Side-chain replacements in a nanobody against a putative dehydratase

The starting design is a 112-residue nanobody that sits against the helices and adjoining loops of a putative pterin-4-alpha-carbinolamine dehydratase from Pseudomonadota. All structures and binding effects here are computed predictions, not experimental findings.

Target: MIHKLTSEERATQIAALHGWQAATGRDAIQRQFKFADFNEAFGFMTRVAIKAQEMDHHPEWFNVYDKVEITLSTHEANGVTERDIRLAAFIDSITA

Starting nanobody: EVQLVESGGGLVQAGGSLRLSCVASGISIAHSTLAWYRQPPGNERDWVATIPRTHTRYADSVKGRFTVSRDNAKNTLYLQMNSLEPEDTATYYCWDVNNGIWGQGTLVTVSS

This is the structural model for those sequences.
């Protein structure tokens, strides 16, 4: 059974992350990224995609040129779980 | 199997200093995002500091008093606590953000 984080657990765990915020009106976490150009943005997305497939846990995301927006939530739990936090931590580790 | 073991807690007078250690096994701390948390008696765990690859971030309540460092050769994370106040009394935990693993904690008691 996938455990949905309580509001307290979510707040506690995202405090350790960089730049992630609770999404408005939804049990999800979001972060926006801006890169030097499209090549950097796409390269970043490629690294995230490979990790997401390894975890079998995939983001909701949007890209326009040098900008990427990532939203993390666990569909089965209808909210944020530890899987979202682990993927967010990986994303932080590859973001300067 | 990732393990984190905190140590170095104890009783210290206000204004004193203490250094905590978090020894890791099963991971390389050089490639990990690690954090210190503390849990005051009867309260929730509070974030203290995060050490990523380039910049360490601190909670406002500890800035200027606490310093995080790591020794990659010993696979150990440190928390240097200076100018301790009774409000710093808590069980201190290290947390491996990447693997979701917590240590068992070490108790720090600051007497006035």
């Amino acid at each position: 059974m996938i455990h949905k984080l309580t509001s307290e657990e979510r707040a506690t765990q995202i405090a350790a992350l960089h730049g992630w915020q609770a999404a408005t009106g939804r049990d999800a976490i979001q972060r926006q990224f801006k890169f030097a150009d499209f090549n950097e943005a796409f390269g970043f997305m490629t690294r995230v995609a490979i990790k997401a497939q390894e975890m079998d846990h995939h983001p909701e995301w949007f890209n326009v040129y040098d900008k990427v927006e990532i939203t993390l939530s666990t569909h089965e739990a209808n909210g944020v779980t530890e899987r979202d936090i682990r993927l967010a931590a990986f994303i932080d580790s590859i973001t300067a | 199997e990732v393990q984190l073991v905190e140590s170095g807690g104890g009783l210290v007078q206000a204004g004193g200093s203490l250094r905590l250690s978090c020894v890791a096994s099963g991971i390389s701390i050089a490639h990990s995002t690690l954090a210190w948390y503390r849990q005051p008696p009867g309260n929730e765990r509070d974030w203290v500091a995060t050490i990523p690859r380039t910049h360490t971030r601190y909670a406002d309540s500890v800035k200027g008093r606490f310093t995080v460092s790591r020794d990659n050769a010993k696979n150990t994370l440190y928390l240097q606590m200076n100018s301790l106040e009774p409000e710093d009394t808590a069980t201190y935990y290290c947390w491996d953000v990447n693997n979701g693993i917590w240590g068992q904690g070490t108790l720090v008691t600051v007497s006035s």

Numbering is sequential along each chain, not by an antibody scheme. The nanobody's Tyr37, Trp47 and Trp95 gather around target Ala16, while its Tyr37, Thr50 and Arg57 hydrogen-bond to the target backbone. Nanobody Val97 rests on target Ala89. Each variant carries one nanobody replacement and is compared with the template, the best design so far.

What does R57K do in CDR2, where arginine hydrogen-bonds to the backbone of target Ala16 and Leu17? The variant underperforms in silico and cannot be placed reliably. Lysine keeps the charge, but its lone amine probably cannot reproduce arginine's spread of hydrogen bonds.

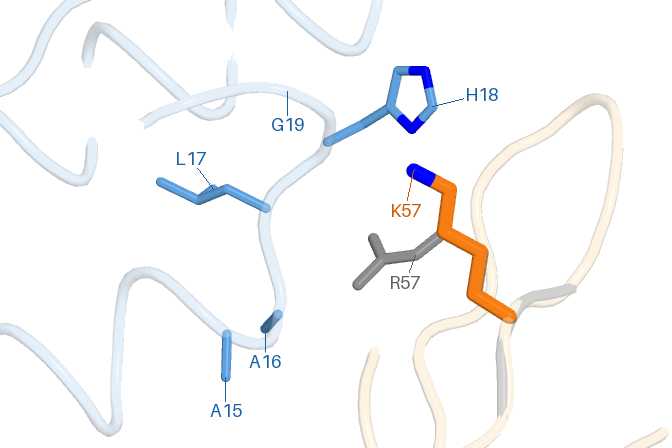
R57K overlaid on the template's pose near target Ala16 and Leu17, with the old side chain gray, the new one orange and target residues blue. These views use one predicted model apiece and draw its polar contacts as dashes; the text counts only contacts that most of the models share.

How does N98S fare in CDR3, where asparagine only brushes target Arg86, Ala89 and Phe90? It brings a predicted gain and becomes the template. Ser98 hydrogen-bonds through its backbone to target Arg86, perhaps because a smaller side chain lets the loop settle closer.

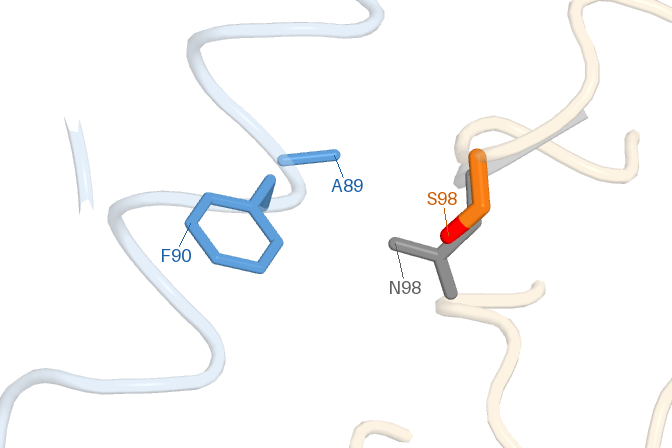
N98S beside target Ala89 and Phe90.

Does I29L matter, at a CDR1 position with no lasting target contact? The calculation finds little difference, so the template stays. Leucine also stands clear of the target, although nanobody Arg57 now touches target His18.

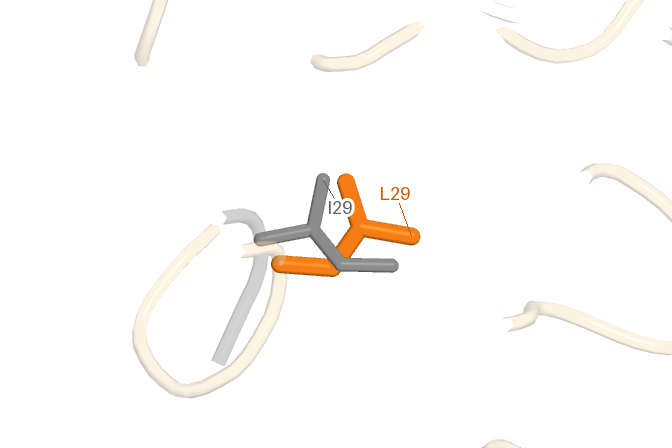
I29L, with no target residue close enough to draw.

What about T33V in CDR1, where threonine grazes target Ala89? The predicted result is about level, and the replacement is not kept. Valine, similar in shape but nonpolar, fits against that alanine with no evident benefit here.

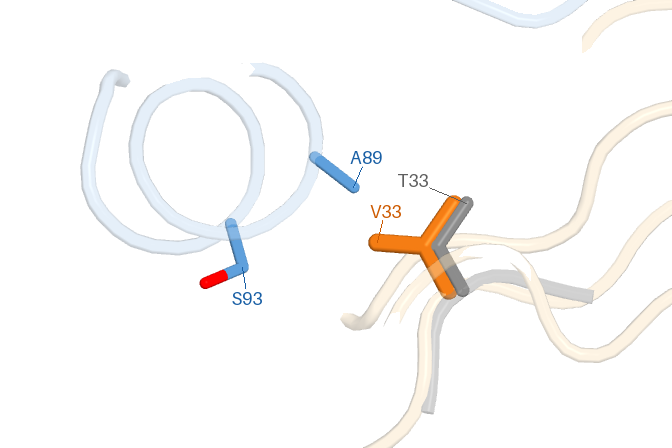
T33V near target Ala89 and Ser93.

What follows from N99S, at a CDR3 asparagine lightly touching target Arg86? This is computed to be unfavorable. Serine makes no lasting contact, and nanobody Trp95 loses its hold on target Ile85, though Arg57 gains target His18. The asparagine may help shape the loop.

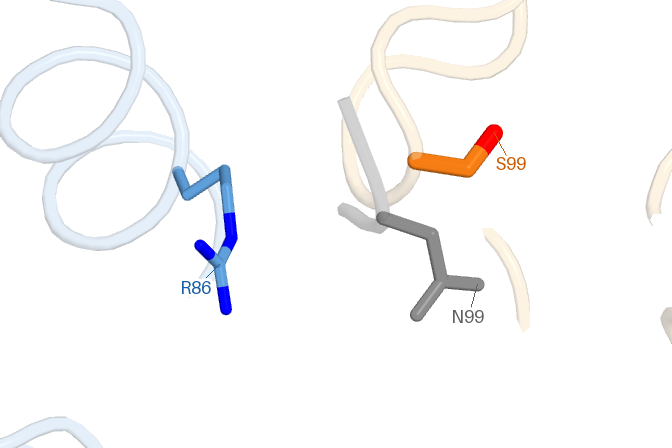
N99S near target Arg86.

How does A35S affect a CDR1 position just within reach of target Ala16? The calculation disfavors it. Serine's contact is equally faint, but nanobody Arg57 loses the template's hydrogen bond to the backbone of target Ala15. A hydroxyl may suit this largely nonpolar neighborhood poorly.

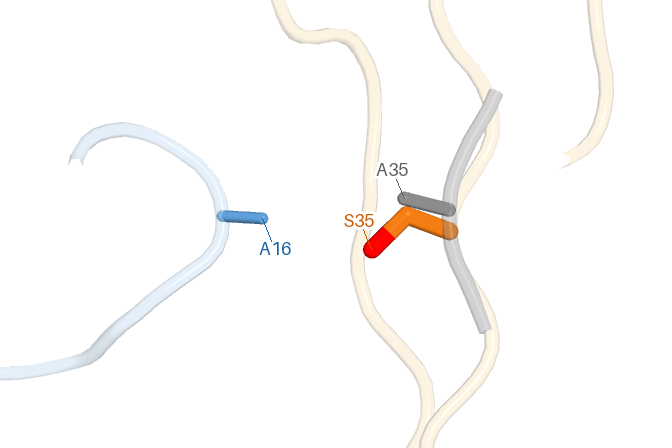
A35S near target Ala16.

What happens with G100V, where the CDR3 glycine skims target Glu82 and Arg86? The result is a predicted loss. Valine presses against target Glu82, Ile85 and Arg86, but nanobody Val97 leaves target Ala89. The added bulk seems to displace the loop, so new contacts need not mean improvement.

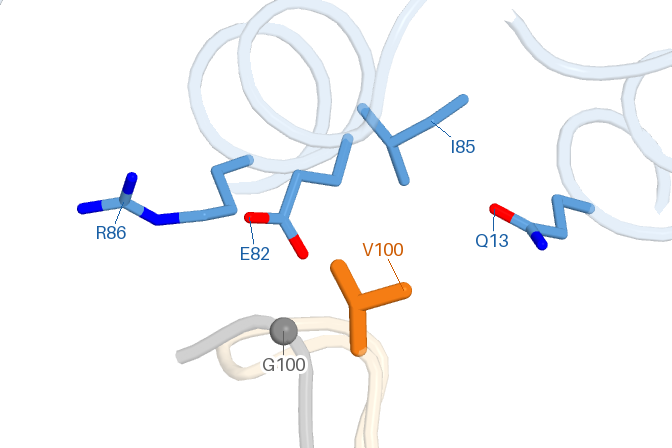
G100V with target Glu82, Ile85 and Arg86.

How does W95N fare, replacing the CDR3 tryptophan that lies against target Gln13, Ala16 and Ile85? It underperforms badly in silico, and no dependable pose emerges. A small polar amide probably cannot fill the space the ring covers.

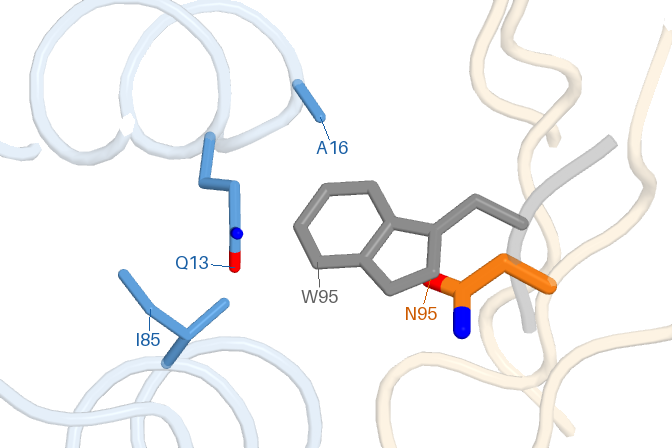
W95N with target Gln13, Ala16 and Ile85.

And W95I, which puts an aliphatic side chain in place of the same ring? The predicted loss is large, and the placement is uncertain. Hydrophobicity alone appears insufficient without tryptophan's broad, flat surface.

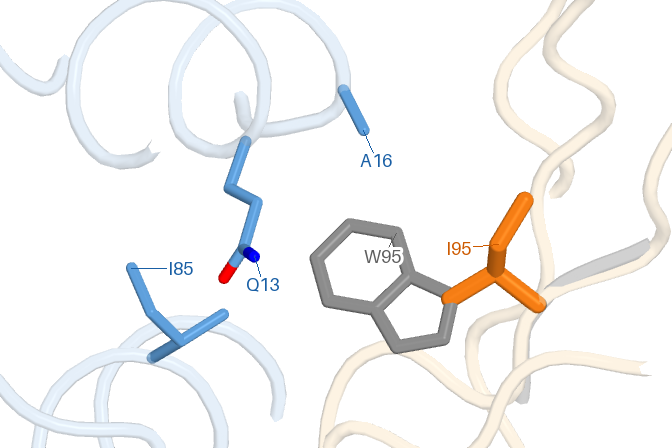
W95I overlaid on the template's pose near target Gln13, Ala16 and Ile85.

What does R57N do, given the arginine's bonds to the backbone of target Ala15, Ala16 and Leu17? It is computed to be roughly neutral, and arginine stays. Asparagine instead touches and hydrogen-bonds to target His18. Meanwhile nanobody Thr33 contacts target Ala89 and bonds to its backbone, and nanobody Pro52 meets target Asp92. These contacts may offset the lost ones.

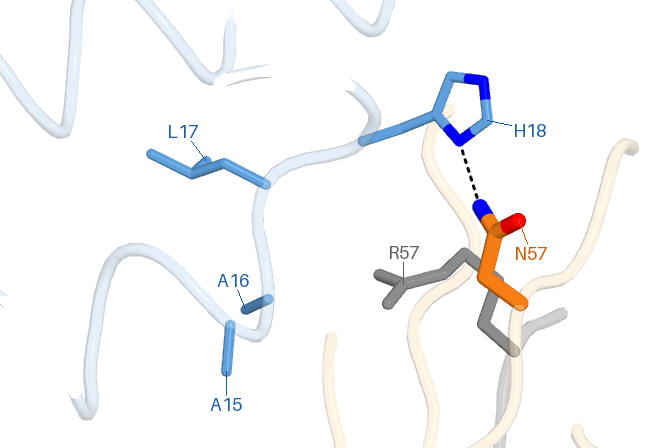
R57N with target Ala15, Ala16, Leu17 and His18.

What comes of W95S, at the tryptophan spanning target Gln13, Ala16 and Ile85? The calculation strongly disfavors it and settles on no trustworthy pose. As with asparagine and isoleucine, the likely cause is the missing aromatic bulk between the target's helices.

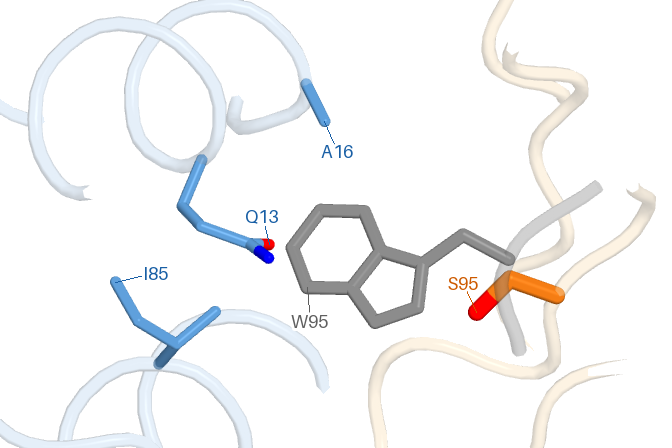
W95S with target Gln13, Ala16 and Ile85.

How does S98G fare, where serine's backbone bonds to target Arg86? The variant underperforms in silico. Glycine keeps that bond, but nanobody Thr50 no longer rests against target Ala16. Serine may be small enough to fit while leaving the loop less floppy than glycine does.

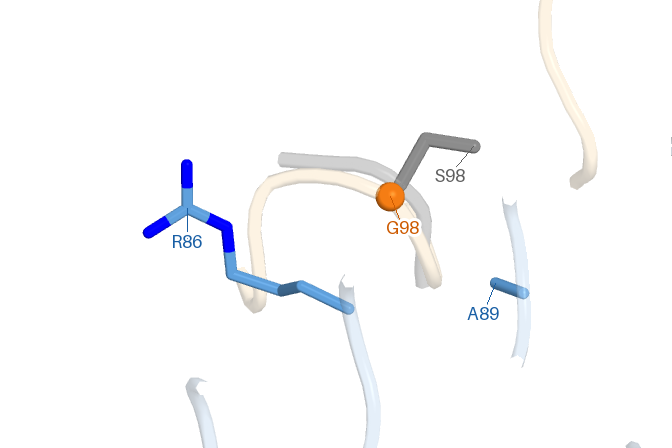
S98G near target Arg86 and Ala89.

What is the effect of R57V, at the arginine bonded to the backbone from target Ala15 to Leu17? A large loss is predicted, with no reliable placement. Valine's short side chain cannot hydrogen-bond, which probably leaves that stretch without a partner.

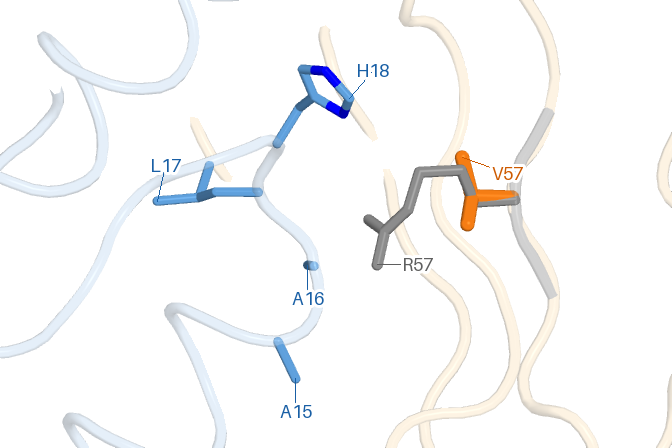
R57V overlaid on the template's pose near target Ala15 through His18.

What does P52V change in CDR2, where proline has no lasting target contact? It outperforms the template by a wide margin in silico and takes its place. Valine nestles against target Ser93 and Ala96, while nanobody Thr33 now contacts target Ala89 and bonds to its backbone. The branched side chain probably fills a gap at the helix end, and removing proline may also relax the loop.

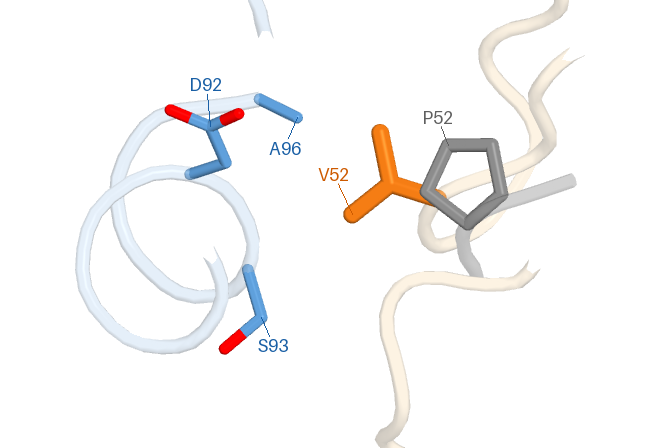
P52V with target Asp92, Ser93 and Ala96.

How does R53W fare next door, where arginine bonds to the backbone of target Ser93 and leans on target Ala96? It is computed to be highly unfavorable, and the pose becomes uncertain. A rigid ring probably cannot follow arginine's flexible reach to the backbone.

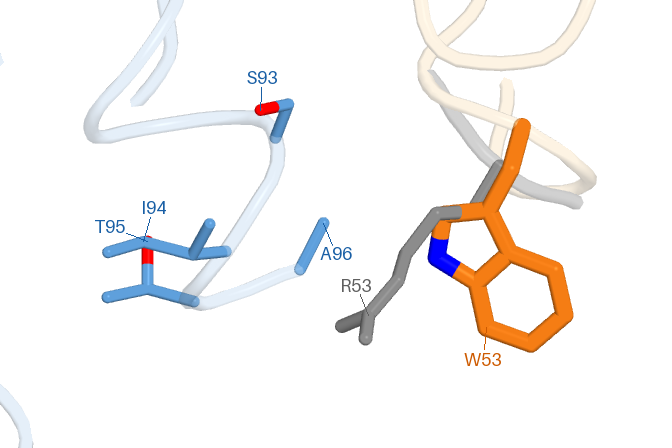
R53W overlaid on the template's pose near target Ser93 and Ala96.

What about R57M, a long, uncharged substitute for the arginine bonding to target Ala15, Ala16 and Leu17? The calculation weighs heavily against it and cannot place it with confidence. Length without hydrogen-bond donors seems inadequate here.

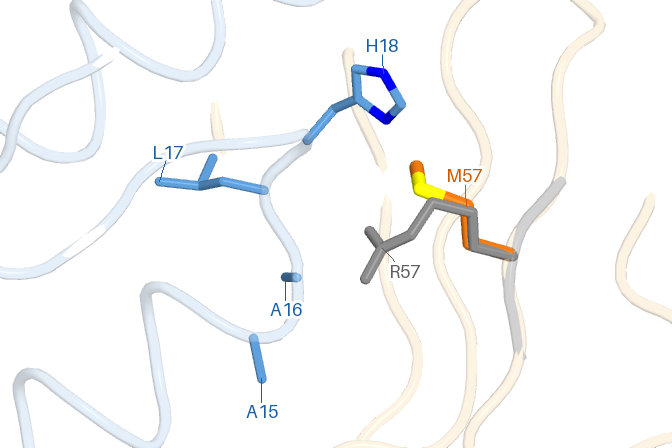
R57M overlaid on the template's pose near target Ala15 through His18.

What does T33V do now that threonine touches target Ala89 and bonds to its backbone? The replacement is favored by the calculation and joins the template. Valine gives up the bond but keeps the contact. Since it was neutral before P52V, the benefit appears to depend on nanobody Val52, which may create a snugger nonpolar setting.

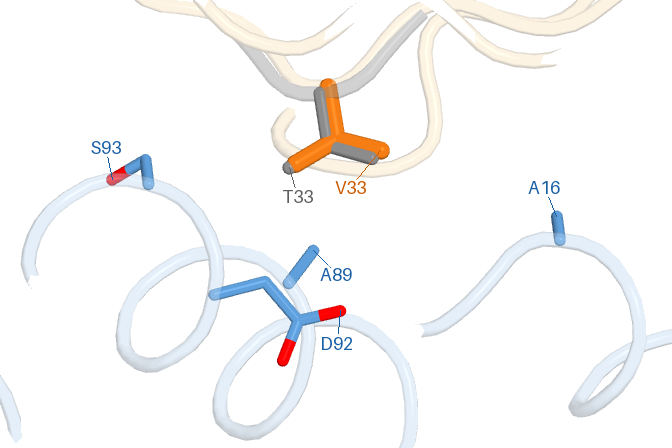
T33V with target Ala89, Asp92 and Ser93.

How does I29L fare in this template, where isoleucine still has no steady target contact? The prediction is essentially unchanged, and isoleucine stays. Leucine does not engage the target either, which probably explains the indifference.

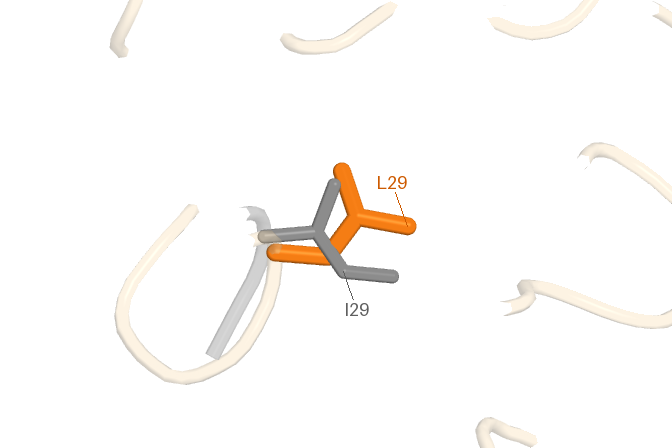
I29L, with no target residue near enough to show.

What follows from R57P, at the arginine holding the backbone of target Ala15, Ala16 and Leu17? The predicted loss is severe, and no credible pose is found. Proline donates no hydrogen bonds and may also distort the nanobody backbone.

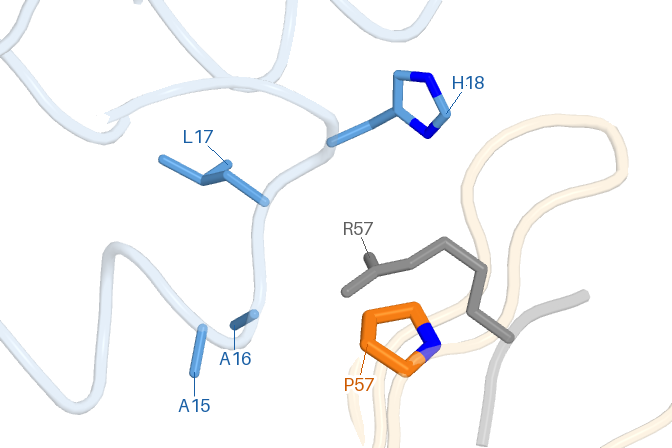
R57P overlaid on the template's pose near target Ala15 through His18.

The best design overall carries N98S, P52V and T33V. It far outperforms the starting design in silico, and its interface is predicted with confidence.

Final nanobody: EVQLVESGGGLVQAGGSLRLSCVASGISIAHSVLAWYRQPPGNERDWVATIVRTHTRYADSVKGRFTVSRDNAKNTLYLQMNSLEPEDTATYYCWDVSNGIWGQGTLVTVSS

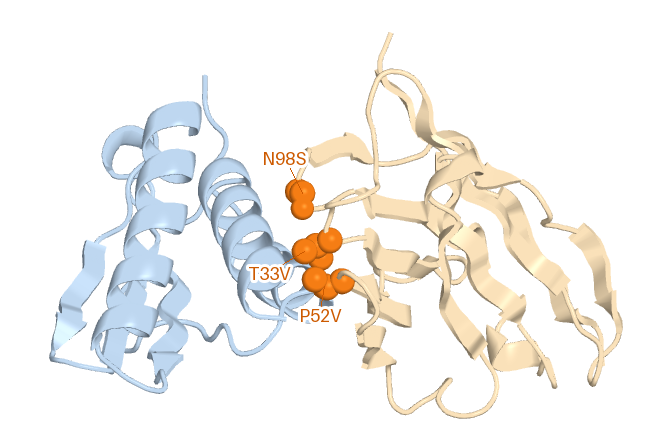
The final complex, with the target pale blue, the nanobody pale orange and the side chains that differ from the start as orange spheres.

For this target, the predictions favor a large aromatic at nanobody position 95, against target Gln13 and Ile85. They favor arginines at nanobody positions 57 and 53, bonding to the target backbone at Ala15 to Leu17 and at Ser93 and Ala96, respectively. At 57, only asparagine matches arginine, through different contacts and in an earlier template. Compact nonpolar side chains suit the helix around target Ala89 and Ser93: valine at nanobody position 52 and, with that in place, at 33. Serine is preferred at 98, where the nanobody backbone meets target Arg86.

The nanobody's Tyr37, Trp47, Thr50 and Val97 also carry the modelled interface but are untested, as is its Glu44, which lies near the like charge of target Glu8. The predictions argue against shrinking the nanobody's Trp95, putting lysine or nonpolar residues at 57 or tryptophan at 53, and using serine at 35 or 99, glycine at 98 or valine at 100.